# Side-chain swaps in a minibinder against an RNA polymerase alpha domain protein

The target is a bacterial RNA polymerase alpha subunit C-terminal domain-containing protein.

Target sequence: MTASENNRTCKKGHHYSKTSDCPTCPICEAERKPKSGFLSVLSAPARRALESKNINTVEDLSKYSQEEILSWHGIGPSSIPKLLEELKKNGLSF

Starting binder sequence: SNPYLRQARRLLKDFAKTFEKVGKEDPKIKELFTNELEANLIDIQFVKGPAMLDQLLDNMIELMKMAAAPRPDFQPFLDEIVRIKKEFEQNQ

Predicted structure:
Amino acid sequence: MTASENNRTCKKGHHYSKTSDCPTCPICEAERKPKSGFLSVLSAPARRALESKNINTVEDLSKYSQEEILSWHGIGPSSIPKLLEELKKNGLSF
Amino acid sequence: SNPYLRQARRLLKDFAKTFEKVGKEDPKIKELFTNELEANLIDIQFVKGPAMLDQLLDNMIELMKMAAAPRPDFQPFLDEIVRIKKEFEQNQ
């Protein structure tokens, strides 16, 4: 076991050449990010907050008020303009 | 004002400078983490009170941990934000 940061294998078998022994594998994080849909525009904490409420679509999001969403742990002010834009794209609003 | 907020702001500014340098060398890093960095840069401007600071510090830890995993250049930032969070908690 060396301090070689060049070859690491994460829990799922991903190989990456530049990392610590951190459990956060950058390939796993990239795979977790939705390729499409409104969740892809959010930071990881904000995405997790919505996922924990079973919010996976813009229609699901429209069930909540802006004030209620902003109160959730992980949701910061930066998230609100992004969510508003996604709602607007789909003809929805808070 | 809150000394831990001032420390977090300075650290995030310094992180962003290193992030730009690393992103020029490694565009995948820029692709993976720019949105997360931008969210933190915006949110830190709106911190009011210790509850919001606590949440921001957690979000900064996540950003810096994710960045440090593929790039040891970011490990000192992770170490420092963890220290700031620990001291903040001890003084609540």

All structures and outcomes described here are computed predictions, and none has been checked by experiment.

## D58->K and E62->N

Next to the starting design, the variant with D58->K and E62->N is predicted to bind the target worse. Both positions lie in the binder's third helix, where D58 only grazes target H73, while E62 rests against target P45 and forms a salt bridge with target R48.

The variant cannot be placed reliably on the target, so its contacts are unknown. Losing the charge that pairs with R48 is a plausible cause, but the two swaps cannot be judged separately. The starting design remains the current lead.

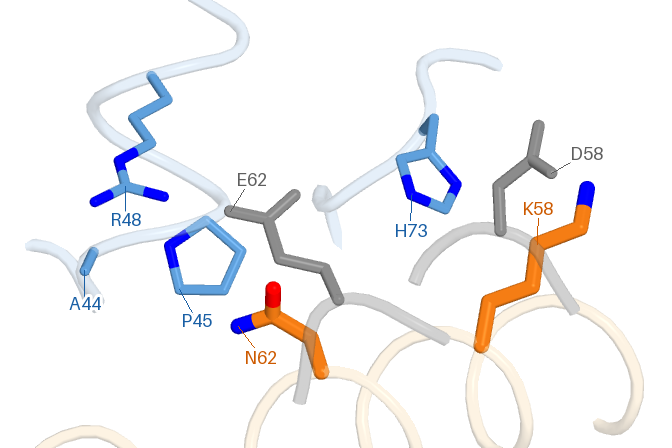
E62->N and D58->K near target P45, R48 and H73, with old side chains in gray, new ones in orange and target residues in blue. Only one of the repeated predictions is pictured each time, with dashes for its possible hydrogen bonds; the description keeps to bonds found in a majority of the models.

## E36->K

Versus the current lead, the E36->K variant is predicted to be the weaker binder. E36, in the binder's second helix, lies against target S43 and A44 and hydrogen bonds to the backbone of A44.

No dependable bound structure emerges with lysine. A carboxylate can accept a hydrogen bond from a backbone NH, whereas lysine's ammonium group can only donate, so the swap probably forfeits that bond. E36 stays.

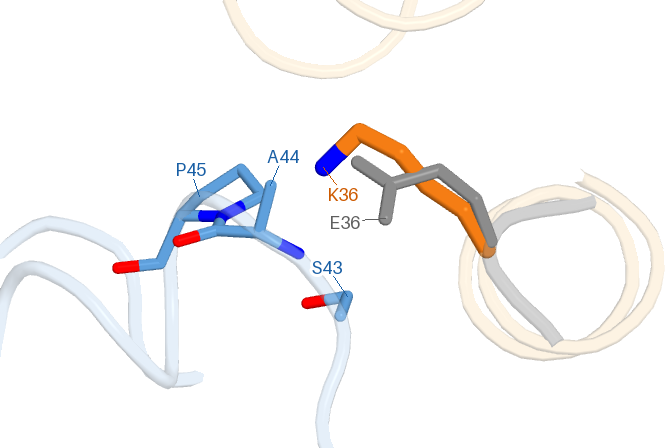
E36->K beside target S43, A44 and P45, with the variant laid onto the earlier design's pose.

## A69->Q

A69->Q is predicted to be a wash. A69, late in the binder's third helix, makes only glancing contact with target Y16 and P26, so there may be little to lose. However, the variant's position on the target is uncertain, and the contacts cannot explain the tie. Alanine is kept.

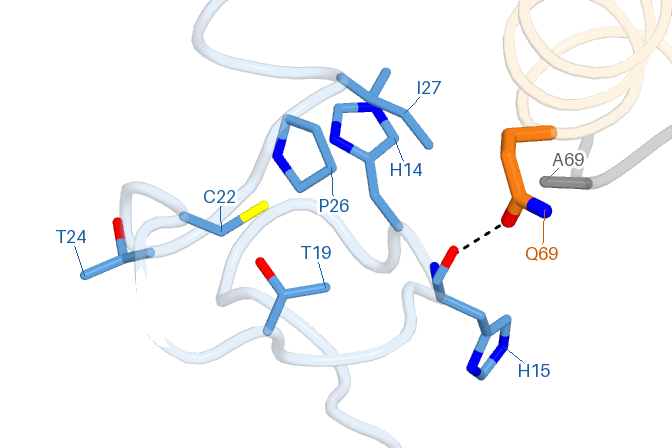
A69->Q among target residues including T19, P26 and I27.

## D58->L and P70->Q

If you make D58->L and P70->Q in this binder, predicted binding to the target stays put. In the third helix, D58 brushes target H73, and the leucine replacing it finds no lasting partner. Neither proline nor glutamine at binder position 70 touches the target consistently.

The tie fits a pair of swaps that remove little and add nothing, although opposing effects could also cancel. Neither is carried forward.

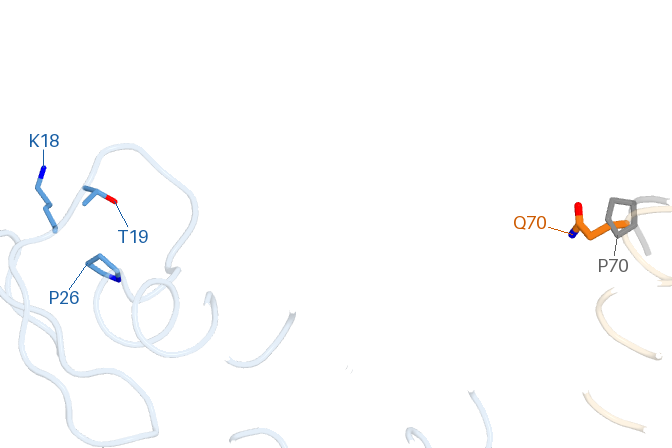
P70->Q shown with target K18, T19 and P26.

## E62->D and K65->E

Next to the current lead, the variant with E62->D and K65->E is modelled as binding the target better. Both swaps are in the third helix. Aspartate at 62 is one methylene shorter than glutamate, yet it keeps the contact with target P45 and the salt bridge with target R48. Binder K65 has no stable target contact, whereas E65 settles against target K18. Elsewhere, binder F33 gains contact with target A30.

An acid should suit a neighboring lysine better than another lysine does, and a shorter side chain at 62 may give up less freedom on binding. Either swap could account for the gain. Both go forward, and this variant becomes the current lead.

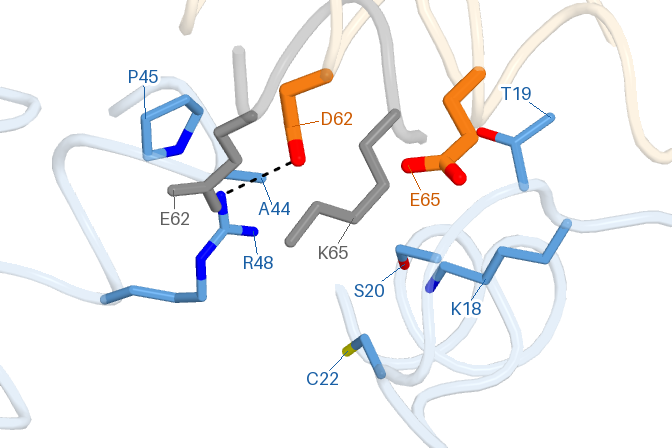
E62->D and K65->E with target residues including K18, P45 and R48.

## I42->W

Versus the current lead, the I42->W variant is expected to be a far weaker binder. I42, in the second helix, sits against target S78. With tryptophan there, the binder has no trustworthy placement. One reasonable inference is that the large, rigid indole cannot fit the space that isoleucine occupies. I42 is retained.

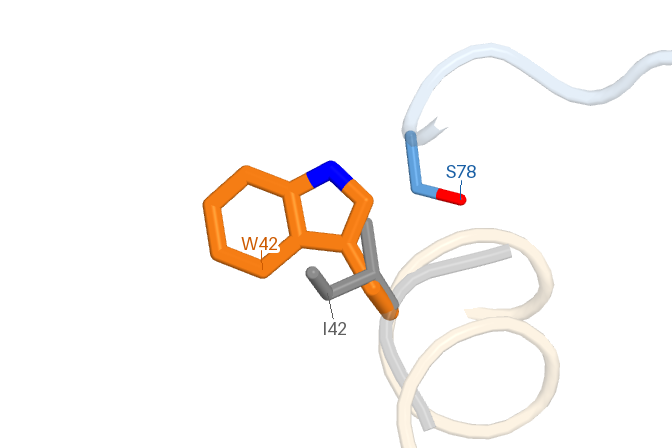
I42->W next to target S78.

## D43->S and E65->Q

Combining D43->S with E65->Q is predicted to be a major setback. D43, in the second helix, nestles against target G76 and P77 and hydrogen bonds to both the backbone and the side chain of target S78. E65, in the third helix, contacts target K18. The variant's own contacts cannot be assigned with confidence.

Target P77 and S78 begin a helix, where exposed backbone NH groups generally welcome a negative charge. Serine is shorter than aspartate and neutral, so it probably fills this role poorly. The second swap also removes a charge near K18, so the loss cannot be pinned on either alone. Both are dropped.

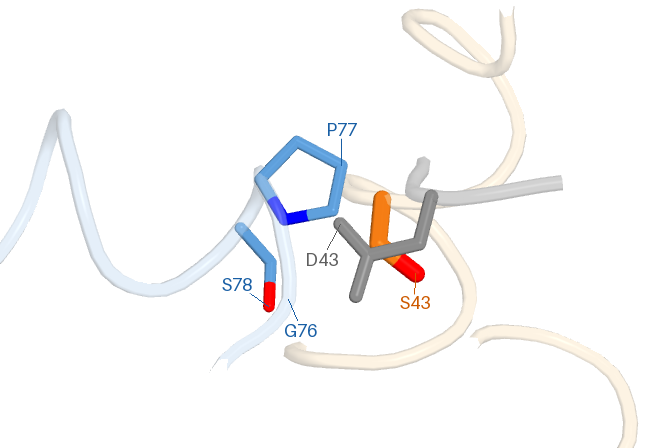
D43->S beside target G76, P77 and S78.

## Q55->D

If you make Q55->D, computed binding to the target holds about level. Q55, in the third helix, touches target H73 and hydrogen bonds to the backbone of target I75. D55 still touches H73 but now hydrogen bonds to that histidine, giving up the backbone bond.

Meanwhile, binder D58 loses the hydrogen bond to H73 that it makes in the current lead. The swap seems to redistribute bonds without net benefit, which shows why a new contact must be weighed against those it displaces. The current lead is unchanged.

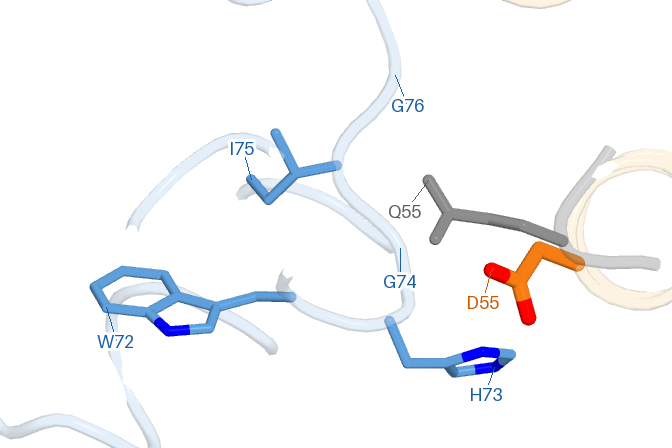
Q55->D alongside the target segment from W72 to G76, including H73 and I75.

## P70->F

Next to the current lead, the P70->F variant binds the target far better in the predictions. Proline, late in the third helix, hardly reaches target I27, but phenylalanine lies against both I27 and A30 of the target. Binder M66 also gains contacts with target E29 and A30, while binder L32 loses its contact with A30.

I27 and A30 offer a nonpolar patch on one face of a target helix, and covering it with an aromatic ring probably drives the gain. Removing proline might also relax the binder's helix, but glutamine here brings no benefit in the earlier paired swap, which suggests that the ring itself matters. This variant becomes the current lead.

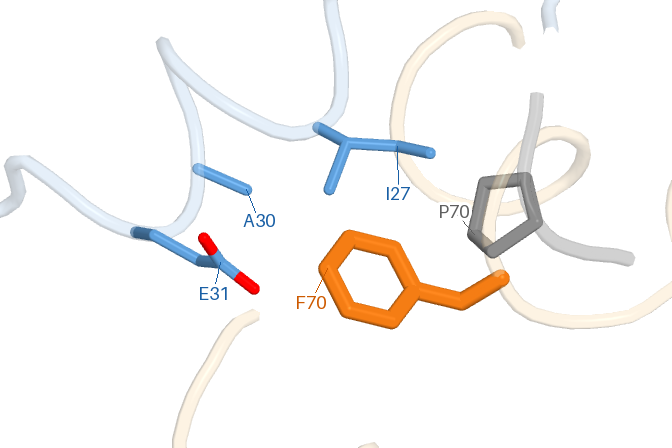
P70->F with target I27, A30 and E31.

## M66->R

Versus the current lead, the M66->R variant is computed to be the weaker binder. M66, in the third helix, spreads across target P26, E29 and A30. Arginine keeps only the P26 contact and brings its positive charge close to target R48.

Target E29 might look like an inviting partner for arginine, but no salt bridge appears. Lost packing and repulsion between like charges are the likely costs, and methionine stays.

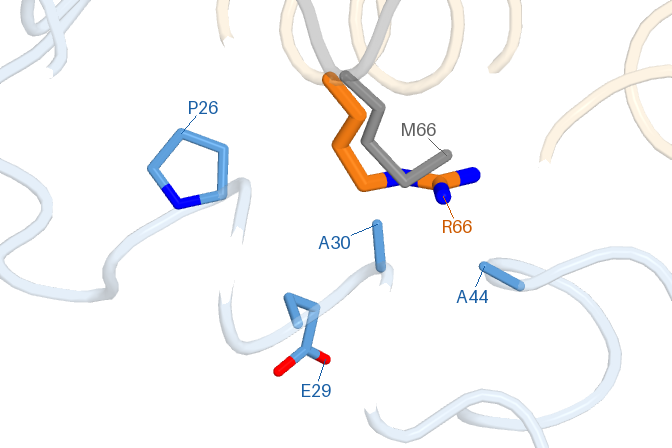
M66->R near target P26, E29, A30 and A44.

## E36->Y

E36->Y is expected to be a severe setback. It removes the second-helix glutamate that contacts target S43 and A44 and bonds to the A44 backbone, and the resulting complex is too uncertain to interpret.

Tyrosine can form hydrogen bonds, but it is neutral and carries its hydroxyl on a bulky ring. Taken with the lysine variant, this suggests that the site prefers a slim, negatively charged acceptor. The current lead keeps E36.

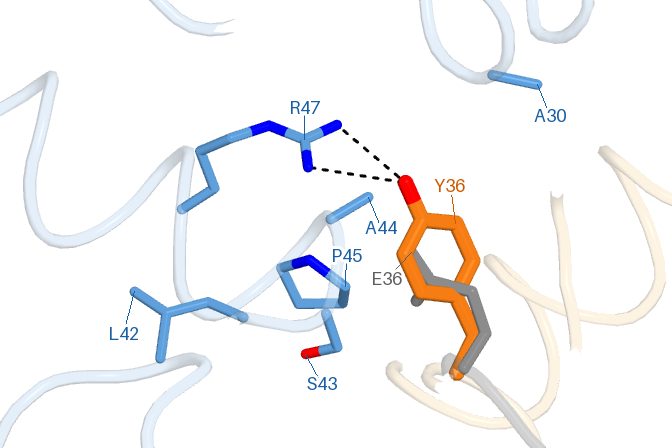
E36->Y among target residues including S43, A44 and R47.

## D43->L and V82->R

If you make D43->L and V82->R together, predicted binding falls steeply. In the current lead, D43 in the second helix bonds to target S78, and V82 in the fourth helix leans on target T19. Neither replacement can be located reliably against the target.

Leucine resembles aspartate in shape, but its side chain cannot hydrogen bond. Arginine puts a long, charged group where a compact valine sits. Either change could do harm, and neither is kept.

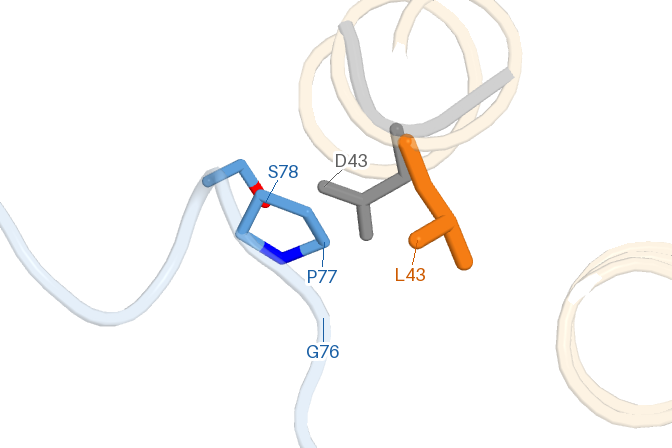
D43->L near target G76, P77 and S78, with the variant superimposed on the earlier design's pose.

## D58->Q

Next to the current lead, the D58->Q variant is predicted to bind the target less well. Here D58, in the third helix, both touches target H73 and hydrogen bonds to it. The longer, neutral glutamine makes no persistent target contact.

Losing that bond is the likely cost. Leucine may be tolerated in the earlier paired swap because D58 only skims H73 in the starting design, so a residue's value can depend on the design around it. D58 stays.

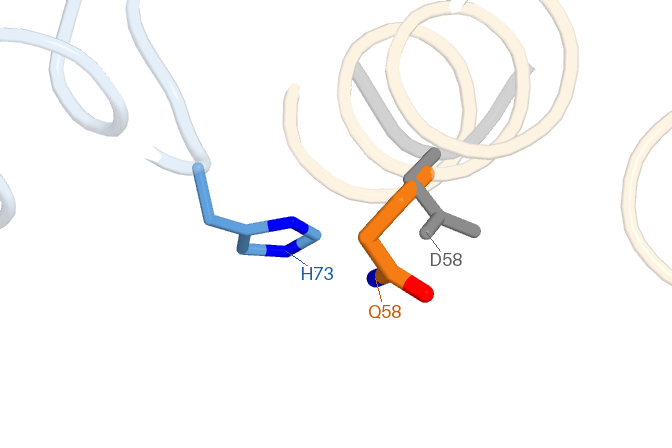
D58->Q beside target H73.

## D43->T

Versus the current lead, the D43->T variant is modelled as a much weaker binder. No convincing bound arrangement replaces the one in which D43 meets target G76, P77 and S78.

This swap changes binder position 43 alone, so it isolates the importance of the aspartate. Threonine is polar, but it is uncharged and branches close to the backbone, and its hydroxyl probably cannot reproduce the carboxylate's bonds to S78. The swap is discarded.

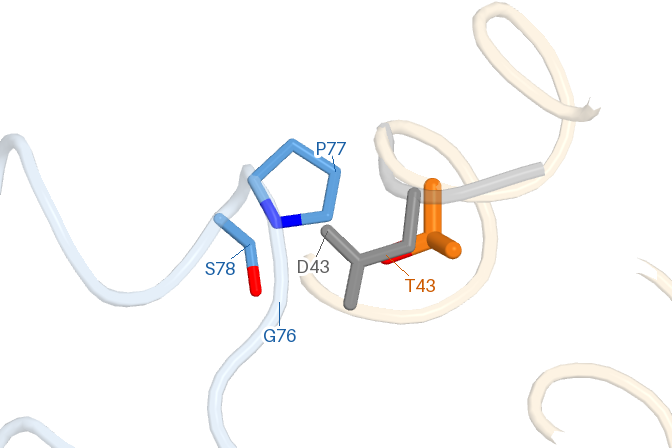
D43->T with target G76, P77 and S78.

## Q55->N

Q55->N is predicted to be an improvement. In the current lead, Q55 in the third helix touches target H73 and G74 and hydrogen bonds to the backbones of target G74 and I75. Asparagine gives up the packing against G74 but preserves the H73 contact and those bonds.

Elsewhere, binder N35 gains a hydrogen bond to the backbone of target S40, and binder N59 to that of target G74, while binder E36 loses its packing against target A44. The shorter amide may let the binder seat more favorably. Unlike the similarly sized aspartate, it can also donate hydrogen bonds. This variant becomes the current lead.

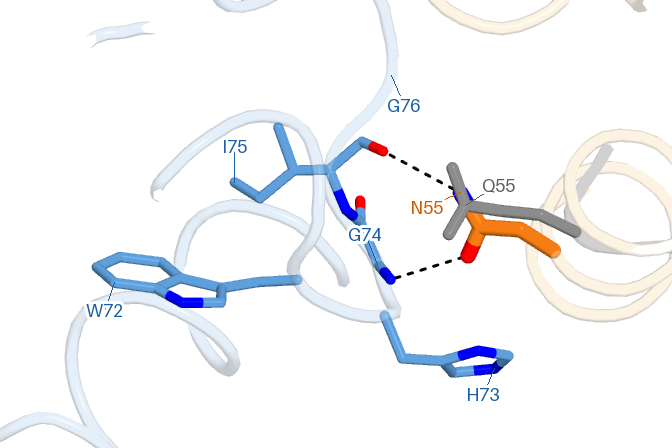
Q55->N beside target residues including H73, G74 and I75.

## A39->N

If you make A39->N in this binder, modelled binding goes down. A39, in the second helix, lightly touches target S43 and S78. Asparagine presses against S78 and hydrogen bonds to target K82.

However, the backbone of binder E31 loses its hydrogen bond to target K33, and binder N35 loses its bond to the backbone of target S40. The larger side chain may nudge the helix, costing more at a distance than it gains locally. Alanine stays.

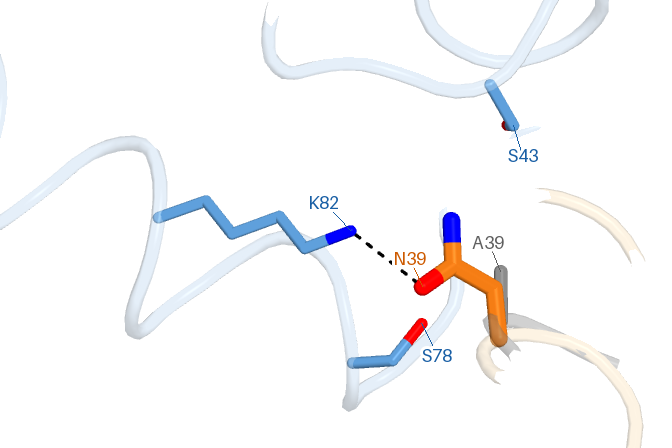
A39->N near target S43, S78 and K82.

## The final design: Q55->N, E62->D, K65->E and P70->F

The best design overall carries these four swaps. It is predicted to bind far better than the starting design, and its interface is modelled with confidence.

Final binder sequence: SNPYLRQARRLLKDFAKTFEKVGKEDPKIKELFTNELEANLIDIQFVKGPAMLDNLLDNMIDLMEMAAAFRPDFQPFLDEIVRIKKEFEQNQ

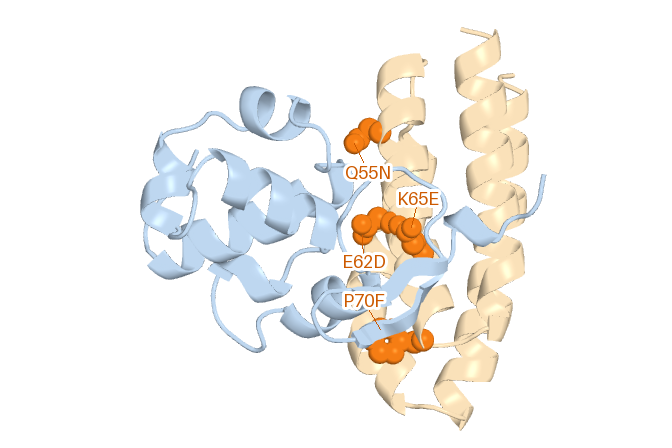
The whole final complex, with the target in pale blue, the binder in pale orange and the side chains that differ from the start as orange spheres.

## What this target wants from a binder

On the binder's second helix, the predictions favor acidic side chains that bond to the target backbone: E36 at target A44, and D43 at target S78. Beside them, binder I42 and F46 supply packing against target S78 and P77, and binder position 39 does better as a small alanine than as asparagine.

On the third helix, they favor a short amide at 55, with D58 and N59, to engage the target loop from H73 to I75. Binder D62 and E65 form salt bridges with target R48 and K18 in the final model, although their benefit is seen only as a pair. Nonpolar M66, A69 and an aromatic F70 cover the target helix around P26, I27 and A30, with phenylalanine giving the largest predicted gain. Binder L78 and V82 add contact with target T19 from the fourth helix.

The predictions argue against replacing the binder's acids at 36 and 43, or at 58 once it bonds to target H73. They also disfavor tryptophan's bulk at binder position 42, a positive charge at 66 near target R48, and a new local contact that comes at the expense of backbone hydrogen bonds elsewhere.